# Side-chain choices in an antibody Fv against L-rhamnose 1-epimerase

The starting design was an antibody Fv whose VH and VL domains sat against a mostly helical face of L-rhamnose 1-epimerase. All structures and effects on binding described here came from computational prediction, not laboratory measurement.

Target sequence: MQRIAQVARLLPELREQYLALHSEVWPGVESTLRAAHIRNYSIFLHGDMLFAYYEYHGQDFAADLDTIKDDPETQRWWTFTDPCQVPWPDSATGSRWADLPEIWHLGDDPSPTAEES

Starting design: VH: EVQLVQSGAEVKKPGESLKISCKGSGYTSTRVIFGWVRQMPGKGLEWMGDILPSTGIATYSEKFKVQVTISADKSISTAYLQWSSLKASDTAMYYCAREGEEEETGIYFGLDYWGQGTLVTVSS VL: DIVMTQTPLSLSVTPGQPASISCRSSQSLLYGKTDNYLHWYLQKPGQSPQLLIYKASNRFSGVPDRFSGSGSGTDFTLKISRVEAEDVGVYYCSQTRKATITFGQGTKVEIK

Predicted complex (target, then binder):
């Protein structure tokens, strides 16, 4: 399992549109994320800054990201969300998000019931 | 039944502005996307762009991006296509259509219902 | 943009005979194993276009079963098993594999 944290910026004049979109995220977008083994996905807002966190539970993250990028409904969804975000410097392929390095993590209780396998 | 009803035919002169409309009814979804399609006399279909009325965010074909404005009023389920300065080459039939979706999956497919068309004639 | 190419551009058919229209895309329209984002429309004389087939092979509501679609990837076919007088018009394929929708040039079907 990998933890991913990212940051992005909204255009101030399109903040409300971005929030409206995320009040009813399209079912195909959600199912594509789940099929790519993404869990616990949250987006937080402060001012015009977005902070995203999610966990990846798959075997090949790059391959699963490619399936998301190739999904027609997700691509359609991005035509509505991308205009709301400031293009991120150095973004090469449709990404509006910058990855944040994890600098600390509190692990599980030292004596957990083992993940039952 | 899903219906898309467009505003009536228009006869205009070059340089005039125009705003035509498309009103949808017969569905309850707020995720409905309205597309605009041009058909020049004797020619095929050209997708111009579309809009999600709940957000007012429009997507444009590169060909039409600077030529028209697509807008919406979600309170009356209406999409609009607008020119600030018409040219004779804008003479065409303009269709609105909605993008279909599979109800359970939300996956969008094709333009499932079409308006009756609005004939725009631009002549001196 | 994905270029959609139809052949033939014009087709003359004896009533009751089959007809077949080809559509080729410049890029694959397949997503996953089975989902082809290719759709077929008919525009009858003086009418708006109407959806016939969505996602390559699915008949839209109310479309007669003499219409069928097949193909995958870049090559698709619309078949009419027995052409009737009401089937005249211009047939278009289109793709929604990408957010920028594109149409083929159209195939005019006439009764001879």
């Amino acid at each position: 399992m990998q933890r991913i944290a990212q940051v992005a910026r909204l255009l101030p004049e399109l903040r409300e549109q971005y929030l409206a979109l995320h009040s009813e995220v399209w079912p195909g977008v959600e199912s594509t994320l789940r099929a790519a083994h993404i869990r616990n996905y949250s987006i937080f807002l402060h001012g015009d800054m977005l902070f995203a966190y999610y966990e990846y539970h798959g075997q090949d993250f790059a391959a699963d990201l490619d399936t998301i990028k190739d999904d027609p409904e997700t691509q359609r969804w991005w035509t509505f969300t991308d205009p709301c975000q400031v293009p991120w410097p150095d973004s090469a392929t449709g990404s509006r998000w910058a990855d944040l390095p994890e600098i600390w993590h509190l692990g599980d209780d030292p004596s957990p019931t083992a993940e039952e396998s | 039944e899903v219906q898309l009803v467009q505003s009536g035919a228009e006869v205009k002169k070059p340089g005039e502005s125009l705003k035509i409309s498309c009103k949808g009814s017969g569905y309850t979804s707020t995720r409905v996307i309205f597309g605009w399609v041009r058909q020049m006399p004797g020619k095929g279909l050209e997708w111009m762009g579309d809009i999600l009325p709940s957000t007012g965010i429009a997507t444009y074909s590169e060909k039409f991006k600077v030529q028209v404005t697509i807008s919406a009023d979600k309170s009356i389920s209406t999409a609009y296509l607008q020119w600030s300065s018409l040219k004779a080459s804008d003479t065409a039939m303009y269709y609105c259509a909605r993008e279909g979706e599979e109800e359970e999956t939300g996956i969008y497919f094709g333009l499932d219902y079409w308006g009756q068309g609005t004939l725009v004639t631009v002549s001196s | 943009d994905i270029v959609m190419t139809q052949t033939p551009l014009s087709l003359s058919v004896t009533p009751g005979q089959p007809a077949s229209i080809s559509c080729r895309s410049s890029q694959s329209l397949l997503y996953g194993k089975t989902d082809n984002y290719l759709h077929w429309y008919l525009q009858k004389p003086g009418q708006s276009p109407q959806l016939l087939i969505y996602k390559a092979s699915n008949r839209f509501s109310g479309v007669p079963d003499r219409f069928s679609g097949s193909g995958s990837g870049t090559d698709f076919t619309l078949k009419i098993s027995r052409v009737e007088a009401e089937d005249v018009g211009v047939y278009y394929c289109s793709q929604t594999r990408k957010a920028t929708i594109t149409f083929g040039q159209g195939t005019k079907v006439e009764i001879k």

Numbering runs sequentially along each chain. Binder residues are marked VH or VL, and unmarked residues belong to the target.

VH covered an aromatic patch: VH Ile33 lay against Trp26, Phe80 and nearby Arg76, while VH Leu52 and VH Ile57 also met Phe80. VH Asp50 and VH Glu99 formed salt bridges with Arg76. VL Tyr31, VL Tyr37 and VL Arg97 gathered around Pro72. Each mutant was made from, and compared with, the best design so far, called the working design.

## 1. VL alanine 99 to proline

Changing VL alanine 99 to proline increased predicted affinity. In CDR-L3, alanine had only grazed Arg76 and Thr79, whereas proline packed against both and against Gln75. Its ring probably filled space along the target helix and may also have stiffened the loop. This mutant became the working design.

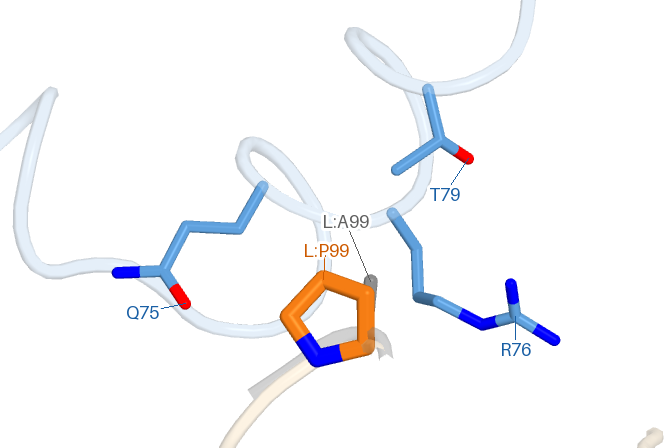
VL alanine 99 (gray) to proline (orange), with target Gln75, Arg76 and Thr79 in blue. Each close-up shows one of several predicted models, with close polar atoms joined by dashes; the discussion ignores those that don't recur across predictions.

## 2. VL tyrosine 37 to tryptophan

The edit of VL tyrosine 37 to tryptophan was predicted to be helpful and was kept. Both CDR-L1 residues rested on Pro72, but the broader indole plausibly offered a better face to the proline ring. Elsewhere, VH Ile107 gained packing against Glu73, VL Lys98 formed a salt bridge with Asp70, and VL Tyr31 moved its hydrogen bond from Asp71 to the Thr67 backbone.

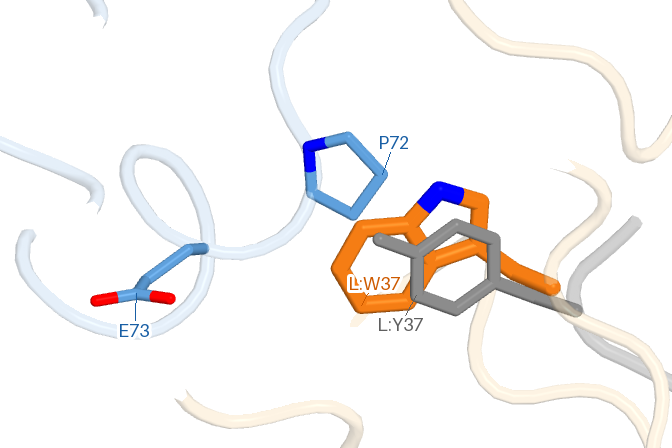
VL tyrosine 37 to tryptophan, beside target Pro72 and Glu73.

## 3. VL proline 99 to aspartate

Predicted affinity decreased when VL proline 99 was changed to aspartate. Packing against Thr79 survived, but that against Gln75 and Arg76 was lost. Although Arg76 was close, the carboxylate formed no salt bridge, suggesting that shape mattered more here than opposite charge. Proline stayed.

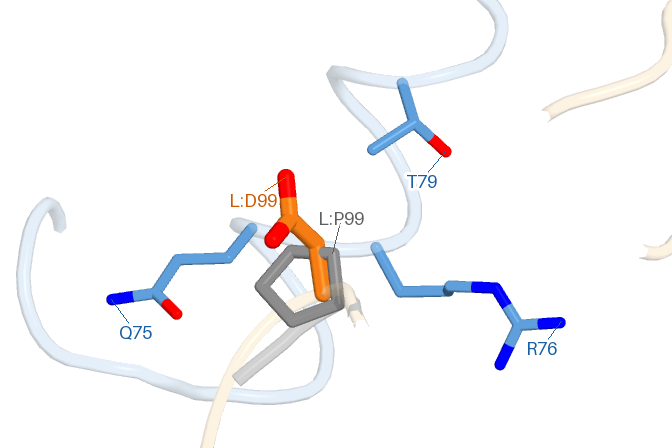
VL proline 99 to aspartate, with target Gln75, Arg76 and Thr79.

## 4. VH isoleucine 33 to phenylalanine

Changing VH isoleucine 33 to phenylalanine caused a large decrease in predicted affinity, and the edit was discarded. This CDR-H1 position still met Trp26 and Phe80 and now reached Arg76. However, VH Thr55 lost its packing against Gln17, VH Ile107 its packing against Glu73, and VL Tyr31 its hydrogen bond to Thr67. Such scattered losses suggested that the bulky ring had shifted the seating of the whole Fv.

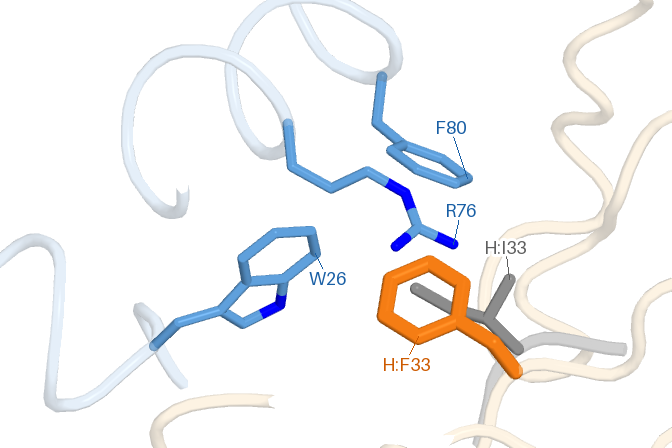
VH isoleucine 33 to phenylalanine, among target Trp26, Arg76 and Phe80.

## 5. VH arginine 31 to asparagine and VL tryptophan 37 to tyrosine

Together, VH arginine 31 to asparagine and VL tryptophan 37 to tyrosine were predicted to be harmful. The CDR-H1 arginine had paired with Glu24 and lain along Trp26 and Pro27, while the shorter, neutral asparagine scarcely reached the target. The tyrosine still met Pro72, but the salt bridge from VL Lys98 to Asp70 disappeared. Either edit could have contributed, and neither was kept.

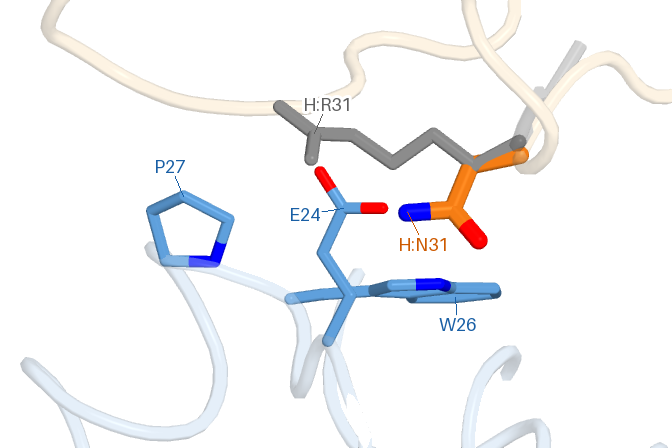
VH arginine 31 to asparagine, near target Glu24, Trp26 and Pro27.

## 6. VH glutamate 99 to leucine

With VH glutamate 99 changed to leucine, predicted affinity increased. This CDR-H3 position exchanged a salt bridge with Arg76 for packing against it, and VH Tyr108 also closed onto Arg76, although VL Lys98 lost its bridge to Asp70. Arginine has a hydrocarbon stem as well as a charged tip, and covering it may have been more favorable than stripping water from another carboxylate alongside VH Asp50. Leucine entered the working design.

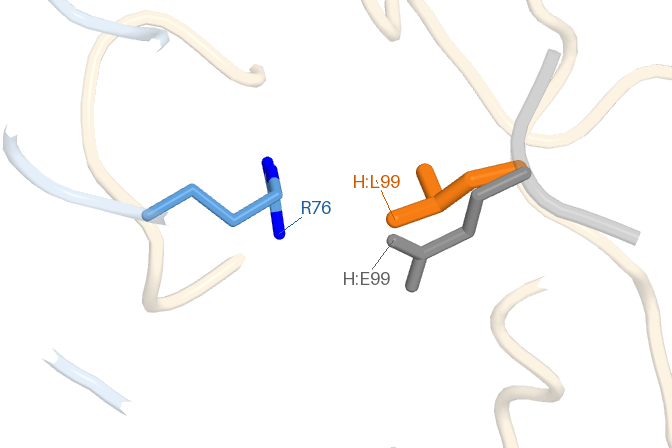
VH glutamate 99 to leucine, next to target Arg76.

## 7. VL threonine 96 to arginine

The edit of VL threonine 96 to arginine was predicted to be harmful and was dropped. The CDR-L3 threonine had made only marginal contact, whereas arginine placed a positive charge near Arg76. VL Pro99 gained a backbone hydrogen bond to Arg76, but VH Leu99 and VH Tyr108 ceased to pack there. Repulsion probably disturbed the target side chain.

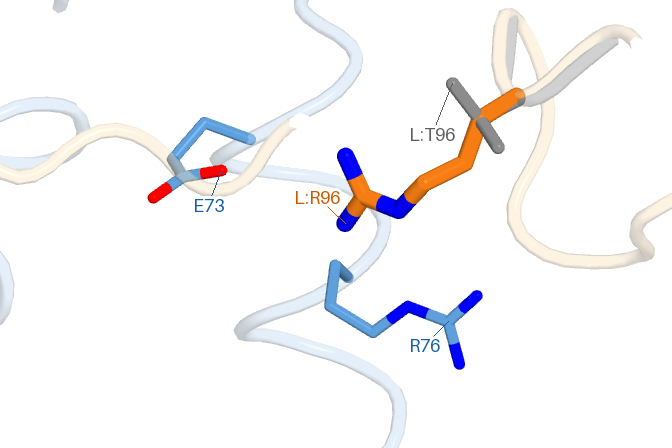
VL threonine 96 to arginine, with target Glu73 and Arg76.

## 8. VL tyrosine 31 to proline

Changing VL tyrosine 31 to proline left predicted affinity about the same. In CDR-L1, proline retained Pro72 but gave up the Thr67 hydrogen bond and the packing against Asp70 and Asp71. VL Arg97 also left Pro72. Its new hydrogen bond to Gln75, and a salt bridge from VH Arg31 to Glu73, may have compensated. The working design kept tyrosine.

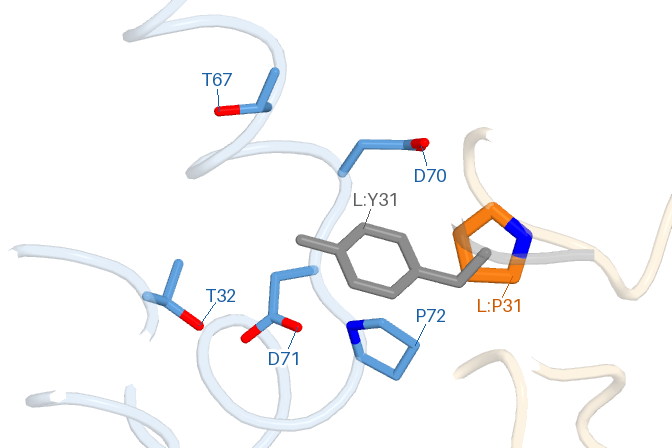
VL tyrosine 31 to proline, with target Thr32, Thr67, Asp70, Asp71 and Pro72.

## 9. VH threonine 55 to valine and VH isoleucine 107 to arginine

The mutant combining VH threonine 55 to valine with VH isoleucine 107 to arginine showed increased predicted affinity. In CDR-H2, valine met Gln17 and Leu21 just as threonine had. In CDR-H3, arginine preserved the packing against Gly28 and Glu73, hydrogen-bonded to Ser31, Thr32 and the Gly28 backbone, and formed a salt bridge with Asp71.

A long side chain tipped with hydrogen-bond donors seemed well matched to this oxygen-rich site, but neither edit was tested alone, so the credit could not be divided. Both were carried forward.

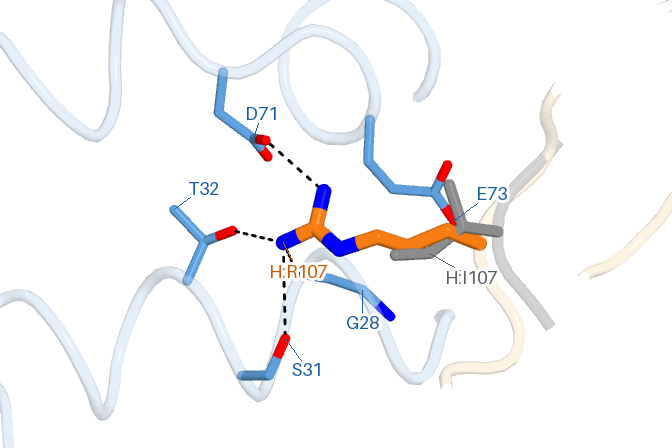
VH isoleucine 107 to arginine, among target Gly28, Ser31, Thr32, Asp71 and Glu73.

## 10. VL arginine 97 to methionine

The edit of VL arginine 97 to methionine was predicted to be harmless, without offering a gain. This CDR-L3 position stayed against Pro72 but lost its salt bridge and hydrogen bond to Asp70, while VL Tyr31 gained packing against Thr67. Those polar links may have been worth little in competition with water. Arginine was retained.

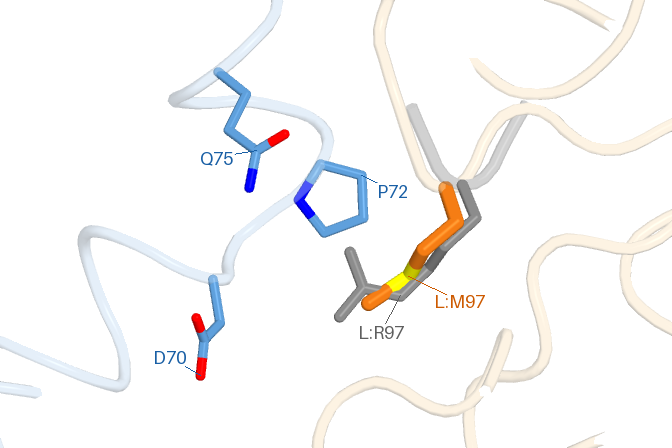
VL arginine 97 to methionine, beside target Asp70, Pro72 and Gln75.

## 11. VH tyrosine 108 to alanine and VL tryptophan 37 to tyrosine

Predicted affinity hardly moved when VH tyrosine 108 to alanine was paired with VL tryptophan 37 to tyrosine. The CDR-H3 alanine kept the backbone hydrogen bond to Glu73 but no longer packed against Trp26 or Arg76, and the VL tyrosine still met Pro72. VH Asp50 lost its bridge to Arg76, VH Arg31 gained one to Glu24, and VL Tyr31 switched its hydrogen bond to Asp71. The contacts did not readily explain this tolerance, given the earlier preference for tryptophan. Neither edit was adopted.

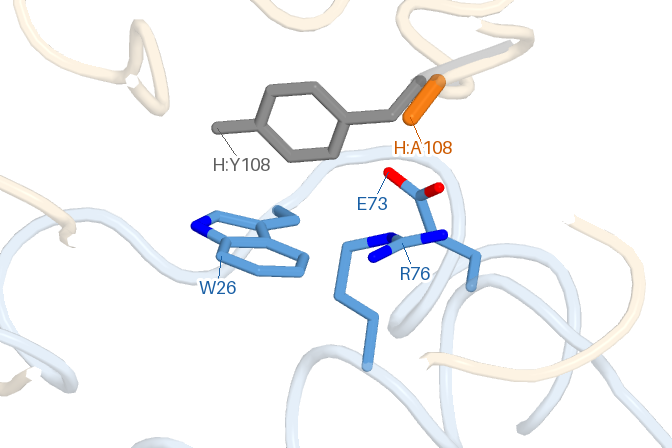
VH tyrosine 108 to alanine, with target Trp26, Glu73 and Arg76.

## 12. VL threonine 96 to serine

Changing VL threonine 96 to serine was predicted to be neutral. Both small, uncharged residues merely brushed Pro72 and Arg76, so the missing methyl group apparently had little to contribute. Threonine remained.

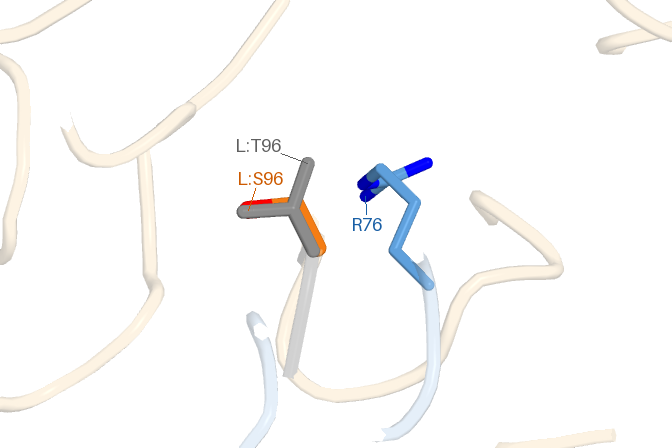
VL threonine 96 to serine, near target Arg76.

## 13. VH isoleucine 51 to threonine and VH leucine 99 to phenylalanine

Combining VH isoleucine 51 to threonine with VH leucine 99 to phenylalanine made little difference to predicted affinity. The CDR-H2 threonine stayed at the fringe of Phe80, and phenylalanine covered Arg76 as leucine had, consistent with a nonpolar residue suiting that position. Among the surrounding shifts, VH Tyr108 left Arg76, VH Thr59 lost its hydrogen bond to Thr79, and VH Arg31 moved from Trp26 to Glu24 and Pro27. The working design was unchanged.

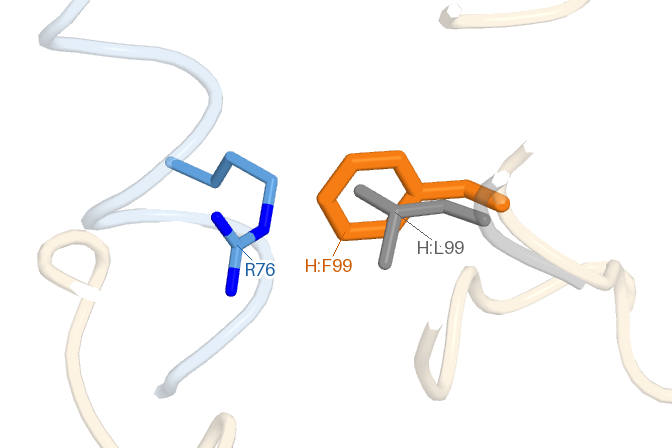
VH leucine 99 to phenylalanine, next to target Arg76.

## 14. VH leucine 52 to methionine

Predicted affinity held steady on changing VH leucine 52 to methionine. The longer, flexible CDR-H2 side chain reached Trp26 as well as Phe80, and VH Ile57 met Gln17. Meanwhile, VH Arg31 left Trp26 and VH Thr59 lost its bond to Thr79, so gains and losses perhaps cancelled. Leucine stayed.

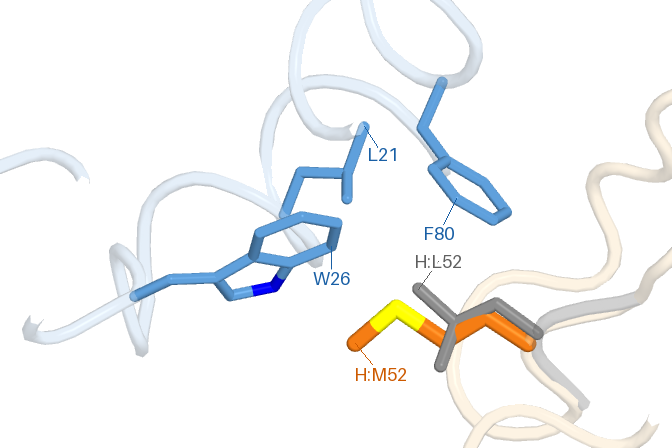
VH leucine 52 to methionine, with target Leu21, Trp26 and Phe80.

## 15. VL lysine 98 to histidine

The edit of VL lysine 98 to histidine was predicted to be harmless but was not taken forward. Lysine had sat loosely at the interface in CDR-L3, whereas histidine hydrogen-bonded to Gln75. The bond from VH Thr59 to Thr79 disappeared and other contacts changed partners, which may have offset the addition.

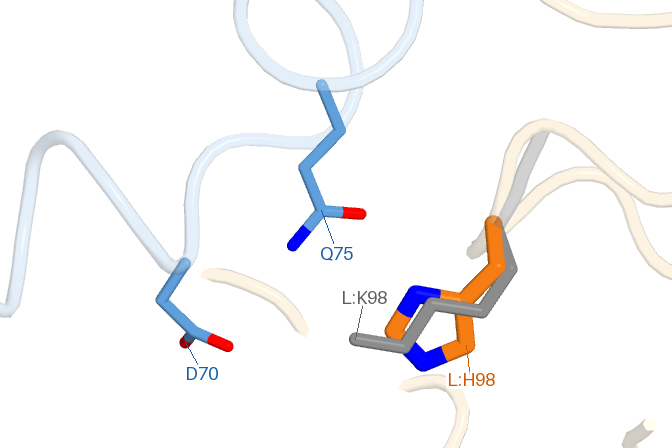
VL lysine 98 to histidine, near target Asp70 and Gln75.

## 16. VH isoleucine 57 to methionine

Changing VH isoleucine 57 to methionine gave much the same predicted affinity. From CDR-H2, methionine extended beyond Phe80 to Gln17 and Cys84. VH Thr59 traded its Thr79 hydrogen bond for packing against Phe80, and VH Tyr108 left Arg76. The wider reach apparently brought no net benefit, and isoleucine was retained.

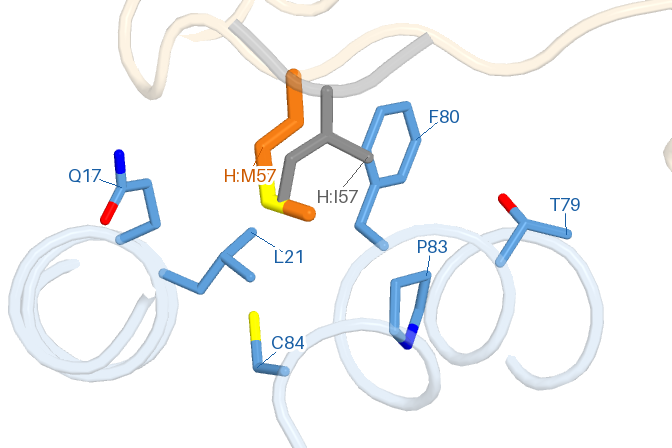
VH isoleucine 57 to methionine, with target residues including Gln17, Phe80 and Cys84.

## 17. VH glycine 106 to glutamate

The edit of VH glycine 106 to glutamate was predicted to be neutral. Glycine had only skirted Pro27 and Glu73, while glutamate leaned on Pro27, and VL Tyr31 gained a hydrogen bond to Asp71. The new CDR-H3 carboxylate found no charged partner, possibly explaining the lack of effect. Glycine stayed.

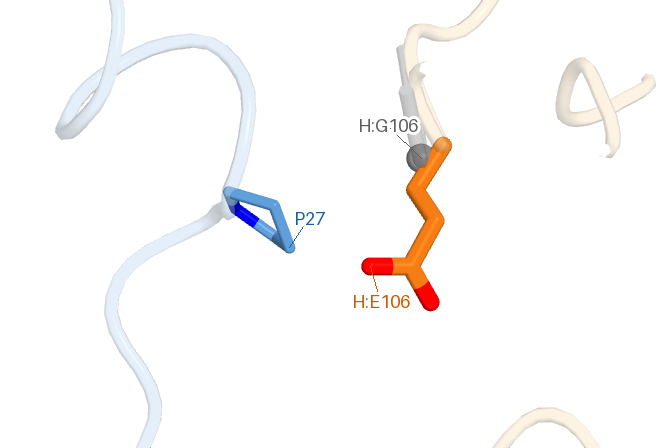
VH glycine 106 to glutamate, beside target Pro27.

## What the target wants from a binder

Mutant 9 was the best design overall, with predicted affinity far above that of the start. It carried VH Val55, VH Leu99, VH Arg107, VL Trp37 and VL Pro99, and its interface was modelled with confidence.

Final design: VH: EVQLVQSGAEVKKPGESLKISCKGSGYTSTRVIFGWVRQMPGKGLEWMGDILPSVGIATYSEKFKVQVTISADKSISTAYLQWSSLKASDTAMYYCARLGEEEETGRYFGLDYWGQGTLVTVSS VL: DIVMTQTPLSLSVTPGQPASISCRSSQSLLYGKTDNWLHWYLQKPGQSPQLLIYKASNRFSGVPDRFSGSGSGTDFTLKISRVEAEDVGVYYCSQTRKPTITFGQGTKVEIK

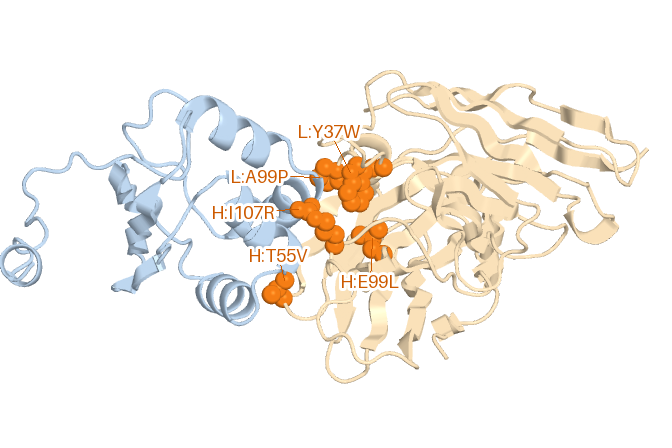
The final complex, with the target pale blue, the binder pale orange and side chains that differ from the start as orange spheres.

Over Trp26 and Phe80, the predictions favored aliphatic side chains: isoleucine at VH 33, supported by VH Leu52 and VH Ile57, either of which could be methionine. Around Arg76 they favored nonpolar packing from VH 99 and proline at VL 99, with VH Asp50 supplying a salt bridge and VL 96 remaining small and uncharged.

At Pro72, the favored partner was tryptophan at VL 37, although tyrosine was tolerated in one combination. Arginine at VH 107, reaching Ser31, Thr32 and Asp71, was favored together with valine at VH 55. VL 31, VL 97, VL 98 and VH 106 each accepted a different side chain with little predicted effect.

The predictions argued against a bulky ring at VH 33, a positive charge at VL 96, and an acidic residue at either VH 99 or VL 99. Shortening VH Arg31 while also giving up VL Trp37 was likewise unfavorable. Near Arg76 in particular, they favored a close nonpolar fit over additional opposite charge.